# A minibinder for a phenylalanine and its loop

A phenylalanine, followed by two prolines, sits in a loop of N-(5'-phosphoribosyl)anthranilate isomerase from Planctomycetota, the target of this 70-residue minibinder. Every structure and outcome here reflects a computed view of the interface, not a laboratory measurement.

Target: MLFHAKICGVRFKSDIEAVGQAGGDAIGLNFFPPSIRYVRPDEASALSEVARRLEIKCVGVFVNESAESIAQISQQVGLDVIQLHGDETLDDLKLIREATRLPVLRAIKLPTGPLDAETIESKTQPWISAGCDVLLDADAGAAHGGSGKTLDWDSVRQWAERSPEVNWTLAGGLTPENVAVAMQVSGAKSVDTASGAEQPKGTKSRERIAEFLNAALK

Starting binder: VLSDDDYEEREEAFARLYEEYRRRSGGAFSAREERLFRLFFEQLLEDDDDDDEEAIRRRFNEFARAQGYQ

Folding the sequences together gives this model.
């Protein structure tokens, strides 16, 4: 298991300090330029130095980025983990692993309604067999579902019980208000949030970071 | 001020536009091209217009021409 709780999309040293004060063990740095949470690699180097001093892992988030660019950014910034959040293939994974020699966390986008364990297994197993940890994310067409930004946590539990050796992280719409229940229902021991720690969206809130980590880490 | 859902829709539409143009450029942008996209996205998120994806595309093309980019 790579981390217990990740605050994803941090952009400022104060965000990382808030994570450390609340006992968090991971942050996400977003290297996808279209994201409102994007951080330039030269700025991210300073952030990773703060995180390292606080014993916080740095997870780099990439979307459809080349293995060469991922390796350059990873070395420049000092990343601990590579998160693949796009349409990357298993062939892309091979190149990325060879170029970085870092652990890979593969985001798996799942529908927000009930799913059978076989469906979750079919989407996760190729990546698990290739040696990745997986992050389960909600594929929210947010306008279409409205309130359905989260996964069906009982469905995730049923899948996880069939795959007890798998390292996985629960994501998708997690907030200070729901993360404790999400963990209890799903059995998750690793969680991720981005917007749930923000006020307004795109800007981390020290209070929301602390509330999320307190709820997730007890 | 955009709602959380409006942010997500615009972010997703812009991400598709960005990926399309990156593919046309052989998978990489120059620093000038990256700055162009970033500036446009910042303006798009501050705007309270009710644009769909095609309108966003048209606005990007107009913005790029105004910056001397083709």
């Amino acid at each position: 298991m790579l981390f217990h709780a990740k605050i994803c999309g941090v952009r400022f040293k104060s965000d990382i300090e808030a994570v450390g004060q609340a006992g968090g063990d991971a942050i996400g740095l977003n290297f996808f330029p279209p994201s409102i949470r994007y951080v330039r690699p030269d700025e991210a180097s300073a952030l990773s130095e703060v995180a390292r001093r606080l014993e916080i892992k740095c997870v780099g988030v990439f979307v459809n980025e080349s293995a060469e660019s991922i390796a350059q950014i990873s070395q420049q910034v000092g990343l601990d983990v590579i998160q693949l959040h796009g349409d990357e293939t298993l062939d892309d994974l091979k190149l990325i692993r060879e170029a970085t020699r870092l652990p890979v966390l593969r985001a798996i986008k799942l529908p927000t309604g009930p799913l059978d364990a076989e469906t979750i297994e079919s989407k996760t197993q190729p990546w698990i067999s290739a040696g990745c940890d997986v992050l389960l994310d909600a594929d929210a067409g947010a306008a279409h579902g409205g309130s359905g930004k989260t996964l069906d946590w009982d469905s995730v539990r049923q899948w996880a019980e069939r795959s007890p050796e798998v390292n996985w992280t629960l994501a998708g719409g997690l907030t200070p208000e729901n993360v404790a229940v999400a963990m209890q229902v799903s059995g998750a021991k690793s969680v991720d949030t981005a917007s749930g720690a923000e006020q307004p969206k795109g800007t981390k809130s020290r209070e929301r970071i602390a509330e999320f980590l307190n709820a997730a880490l007890k | 001020v955009l709602s959380d859902d409006d942010y997500e829709e615009r972010e997703e539409a812009f991400a598709r536009l960005y990926e399309e143009y990156r593919r046309r450029s052989g998978g990489a942008f120059s620093a000038r091209e990256e700055r162009l996209f970033r500036l446009f996205f910042e303006q798009l998120l501050e705007d309270d217009d009710d644009d769909d994806e095609e309108a966003i595309r048209r606005r990007f093309n107009e913005f790029a021409r105004a910056q001397g980019y083709q």

Each step makes one or more swaps in the working design, the best binder so far, and is judged against it.

## 1. Tyr18 to Leu, Arg38 to Met

With these swaps in helices 1 and 2, the modelled interface deteriorates. They remove an aromatic ring and a positive charge, but neither binder is placed reliably on the target, so contacts cannot explain the result.

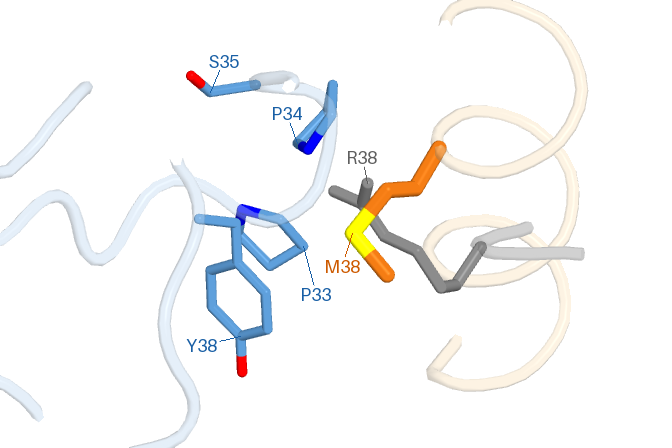
Arg38 to Met, with the old side chain gray, the new one orange, and target Pro33, Pro34, Ser35 and Tyr38 blue. In every panel, a dashed line is a polar contact in that particular model; the text follows the consensus of the predictions, so the two can differ.

## 2. Phe14 to Ile, Tyr18 to Thr, Phe41 to Ala

The modelled interface deteriorates when these aromatic residues of helices 1 and 2 shrink. Again there is no dependable pose to interpret, and the starting binder stays.

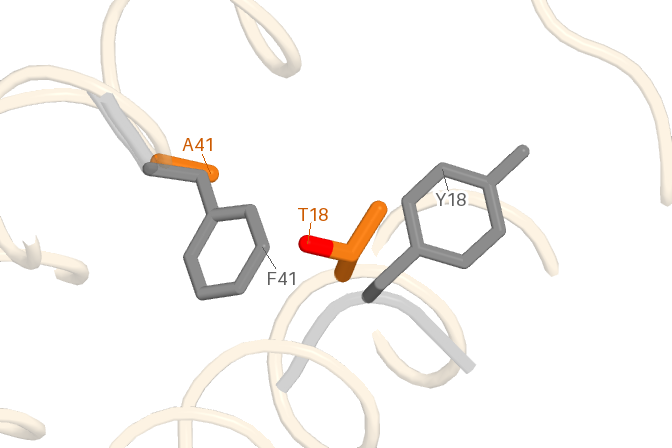
Tyr18 to Thr and Phe41 to Ala, with the old binder overlaid on the new pose and no target residue near enough to draw.

## 3. Glu8 to Asp

Shortening this helix 1 acid improves the modelled interface, and Asp8 enters the working design. The binder now has a credible pose. Asp8 only grazes target Lys201; their charges are complementary, but so faint a contact hardly explains the gain.

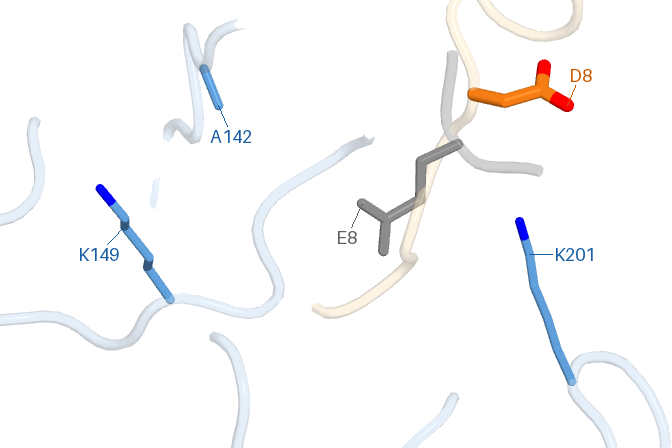
Glu8 to Asp, with target Ala142, Lys149 and Lys201.

## 4. Arg22 to Lys, Glu34 to Ile

The modelled interface improves, and both swaps are kept. In helix 1, Lys22 retains arginine's salt bridge to target Glu65 and hydrogen bond to the Asn64 backbone, though not the bond to Val63. In helix 2, Ile34 rests against target Pro33, which glutamate merely brushed, and binder Arg38 joins it. A nonpolar side chain plausibly suits the proline ring better, although neither swap is tested alone.

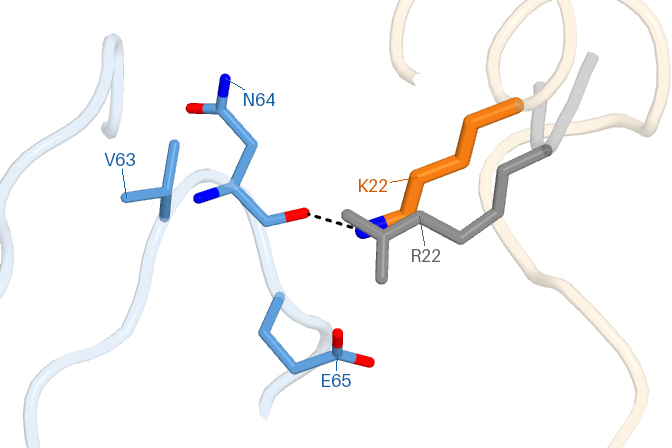
Arg22 to Lys, with target Val63, Asn64 and Glu65.

## 5. Phe14 to Leu, Leu45 to Tyr

This pair improves the modelled interface and is carried forward. Leu45 in helix 2 scarcely reached target Ile36; tyrosine lies against it and hydrogen-bonds to the target's Pro34 backbone. In helix 1, Leu14 largely gives up phenylalanine's contact with Pro34, while binder Glu11 gains a bond to the Ile36 backbone. The new bonds may outweigh the lost packing.

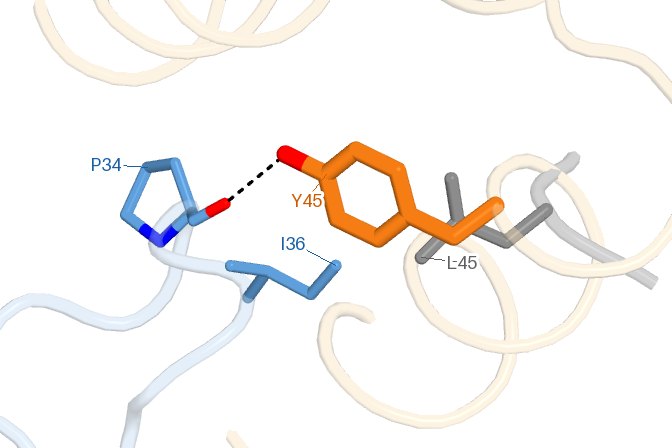
Leu45 to Tyr, with target Pro34 and Ile36.

## 6. Asp4 to Glu, Glu11 to Lys, Glu19 to Leu

After these helix 1 swaps the modelled interface deteriorates, so none is kept. The longer Glu4 reaches target Ala138 and the backbone of Gly148 and Lys149. Lys11 and Leu19 still touch target Ile36 and Phe32 respectively, but lose the glutamates' hydrogen bonds to Ile36 and Asn64. Those losses are a possible cause.

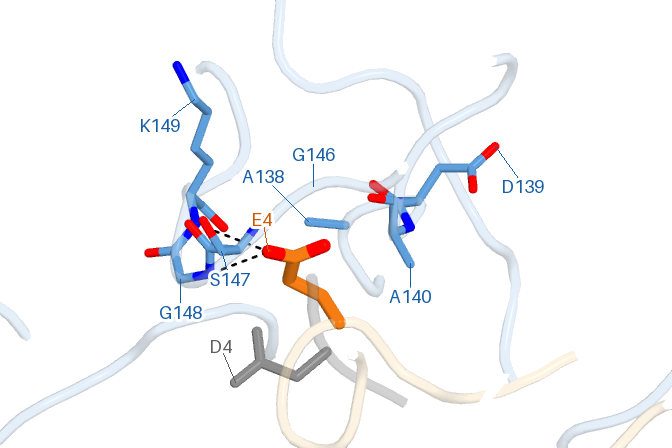
Asp4 to Glu near target Ala138, Gly148 and Lys149, with the old binder overlaid on the new pose.

## 7. Asp6 to Tyr, Glu19 to Phe

The modelled interface holds roughly level, and the working design stands. In a shifted pose, Tyr6 of helix 1 hydrogen-bonds to target Lys6, Gln83 and Asp192, whereas aspartate only skimmed Lys201. Phe19 spreads over target Phe32, Val63 and Asn64, but binder positions 19 and 22 lose their bonds to Asn64. Gains and losses may cancel.

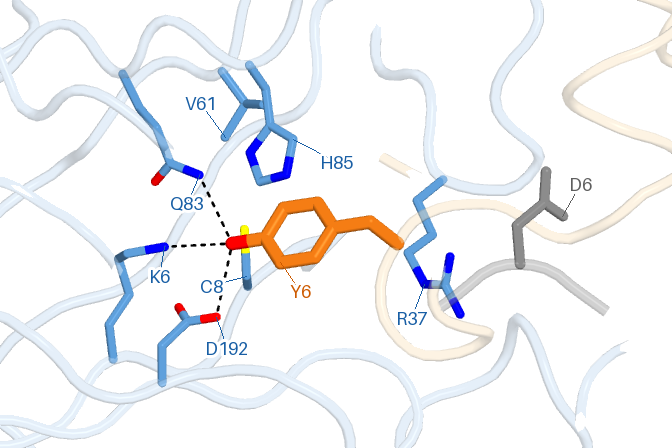
Asp6 to Tyr near target Lys6, Gln83 and Asp192, with the old binder overlaid on the new pose.

## 8. Phe41 to Ile

This lone swap in helix 2 makes the modelled interface deteriorate, and Phe41 stays. Its ring spans target Pro33 and Pro34, while isoleucine reaches only Pro34. Binder Val1 and Glu19 also leave target Phe32. A broad aromatic face seems to cover consecutive prolines better than a branched chain.

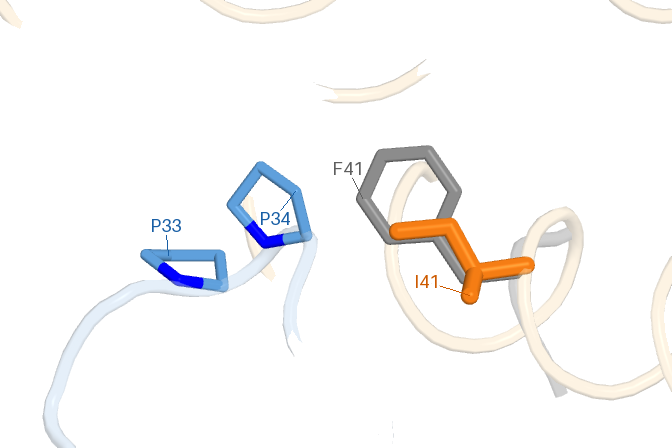
Phe41 to Ile, with target Pro33 and Pro34.

## 9. Ser3 to Leu, Tyr18 to Ile

The modelled interface deteriorates sharply, and both swaps are dropped. Ser3, in the binder's opening loop, lay against target His85, and Tyr18 covered target Phe32, Pro33 and Pro34. The variant cannot be placed with confidence. Loss of the tyrosine ring is a likely cause, though Leu3 may contribute.

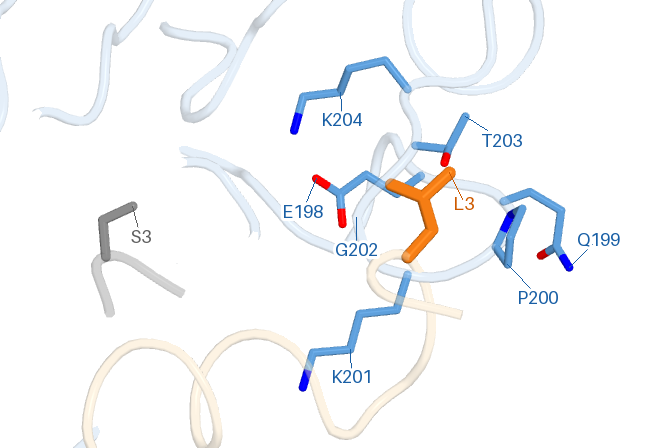
Ser3 to Leu near target Gln199, Pro200 and Lys201, with the variant overlaid on the earlier pose.

## 10. Asp5 to Asn, Ala15 to Ser

These helix 1 swaps leave the modelled interface about the same and are not adopted. Asn5 trades aspartate's hydrogen bond to target Ser195 for bonds to the backbone of Ala140 and Lys149, apparently an even exchange. Ser15, still small, meets target Phe32 as alanine did.

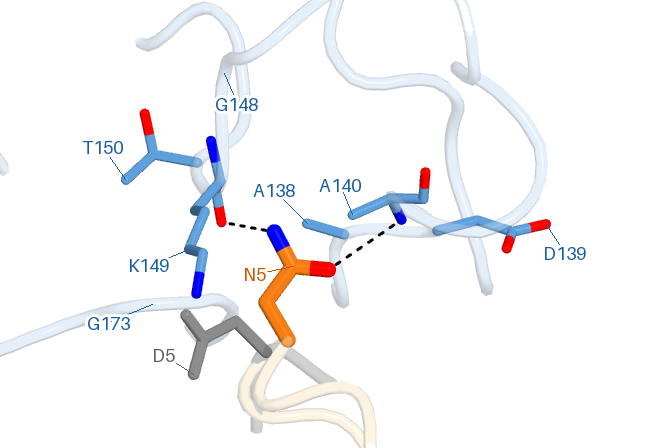
Asp5 to Asn, with target Ala140, Gly148 and Lys149.

## 11. Glu11 to Ile, Tyr18 to Leu

Here the modelled interface deteriorates severely, and the variant is set aside. No reliable pose remains. Isoleucine's side chain cannot reproduce Glu11's bond to the target's Ile36 backbone, and leucine lacks the ring that covered target Phe32 and the prolines. Every replacement of Tyr18 so far accompanies a setback, which suggests that it matters, although it never changes alone.

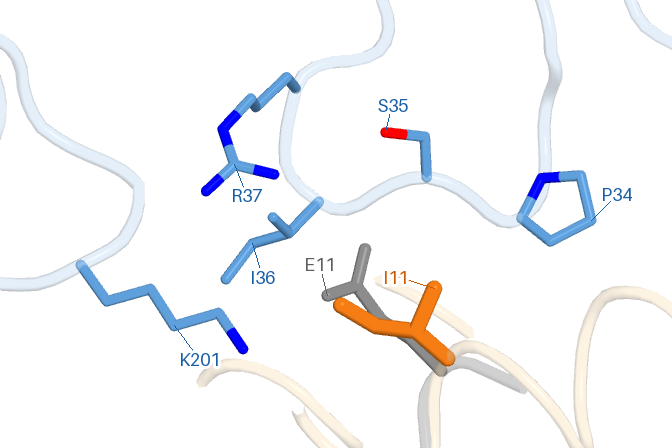
Glu11 to Ile near target Ser35, Ile36 and Arg37, with the variant overlaid on the earlier pose.

## 12. Ala15 to Val

The modelled interface deteriorates with valine at this helix 1 position, so alanine remains. Val15 still touches target Phe32, but the pose shifts and binder Glu11 loses its bond to target Ile36. Since serine was tolerated in step 10, branched bulk is probably the difficulty.

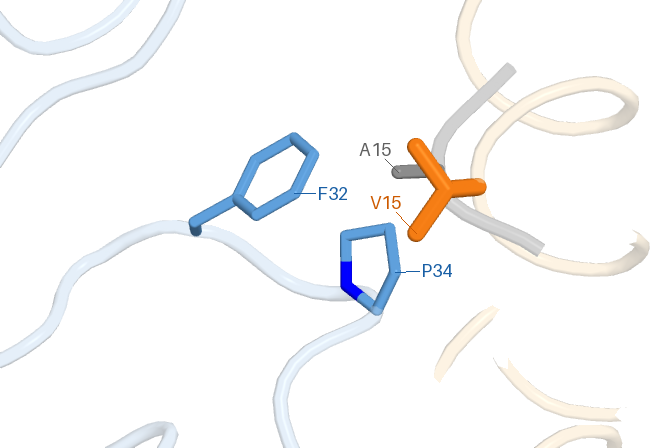
Ala15 to Val, with target Phe32 and Pro34.

## 13. Tyr7 to Leu, Asp51 to Met, Asn61 to Ala

Together these swaps improve the modelled interface and join the working design. Leu7 in helix 1 settles against target Lys201, which tyrosine hardly met, and binder Asp4 reaches it too as the pose shifts. Leucine may suit the lysine's hydrocarbon stem. Met51 in a loop and Ala61 in helix 3 make no lasting target contact, but could help indirectly.

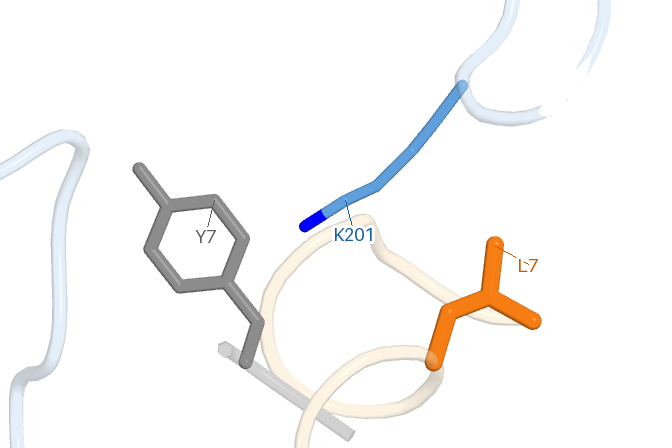
Tyr7 to Leu near target Lys201, with the old binder overlaid on the new pose.

## 14. Asp5 to Glu, Ala13 to Val, Tyr69 to Leu

The modelled interface improves, and all three are retained. Asp5 brushed target Gly146 and Ser147, whereas Glu5 and Val13 in helix 1 and Leu69 in the closing loop have no persistent target partner. Binder Ala15 gains contact with target Pro34, but the contacts otherwise leave this result unexplained.

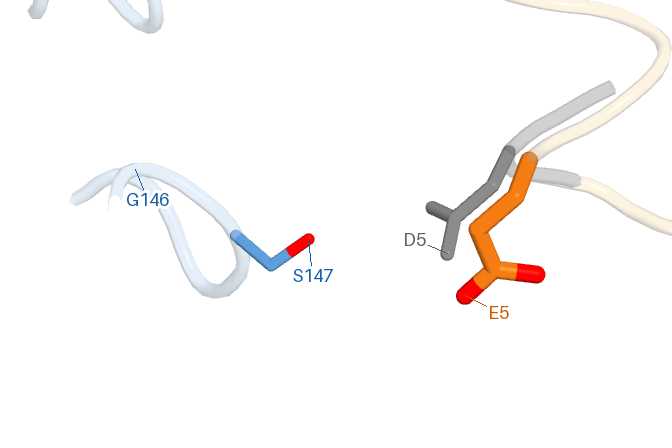
Asp5 to Glu, with target Gly146 and Ser147.

## 15. Lys22 to Arg, Ile34 to Glu

On reversing step 4, the modelled interface deteriorates greatly, so Lys22 and Ile34 stay. Arg22 keeps the links to target Asn64 and Glu65 and regains Val63. Glu34, however, nearly loses touch with target Pro33, and binder Arg38 loses its bond to the target's Ser35 backbone. This points toward position 34, though the paired swaps cannot prove it.

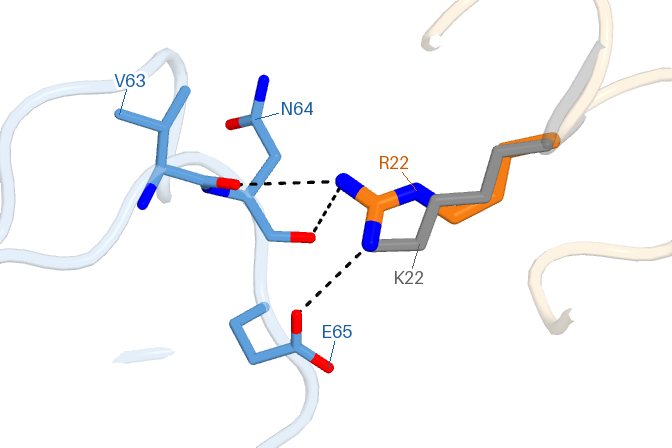
Lys22 to Arg, with target Val63, Asn64 and Glu65.

## What the target asks of a binder

The design from step 14 is the best overall, with a confidently predicted interface far better than that of the start.

Final binder: VLSDEDLDEREEVLARLYEEYKRRSGGAFSAREIRLFRLFFEQLYEDDDDMDEEAIRRRFAEFARAQGLQ

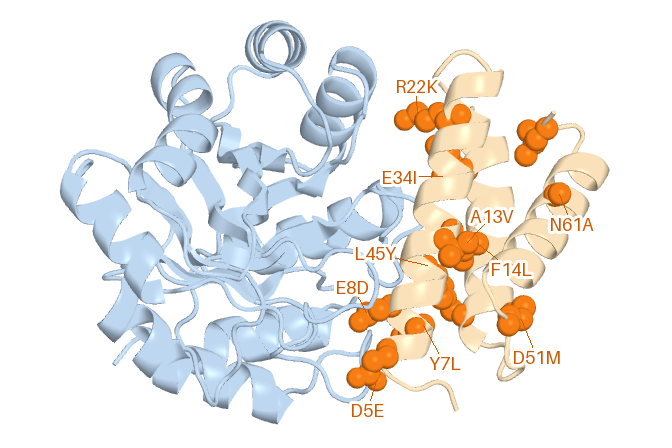
The final complex, with the target pale blue, the binder pale orange, and side chains that differ from the start as orange spheres.

The predictions favor a nonpolar cover for target Phe32, Pro33 and Pro34, built from binder helices 1 and 2: aromatic rings at 18 and 41, isoleucine at 34 and a small residue at 15.

Around this core they favor polar partners. Binder Glu11, Arg38 and Tyr45 hydrogen-bond to the target backbone from Pro33 to Ile36, and binder Glu19 and Lys22 engage target Asn64, with Lys22 also pairing with Glu65. Target Lys201 takes a salt bridge from binder Asp8 and packing from Asp4 and Leu7.

The models disfavor branched replacements at binder positions 15 and 41. On the less direct evidence of combined swaps, they also argue against removing the Tyr18 ring, placing an acid at 34, or giving up the hydrogen bonds of Glu11.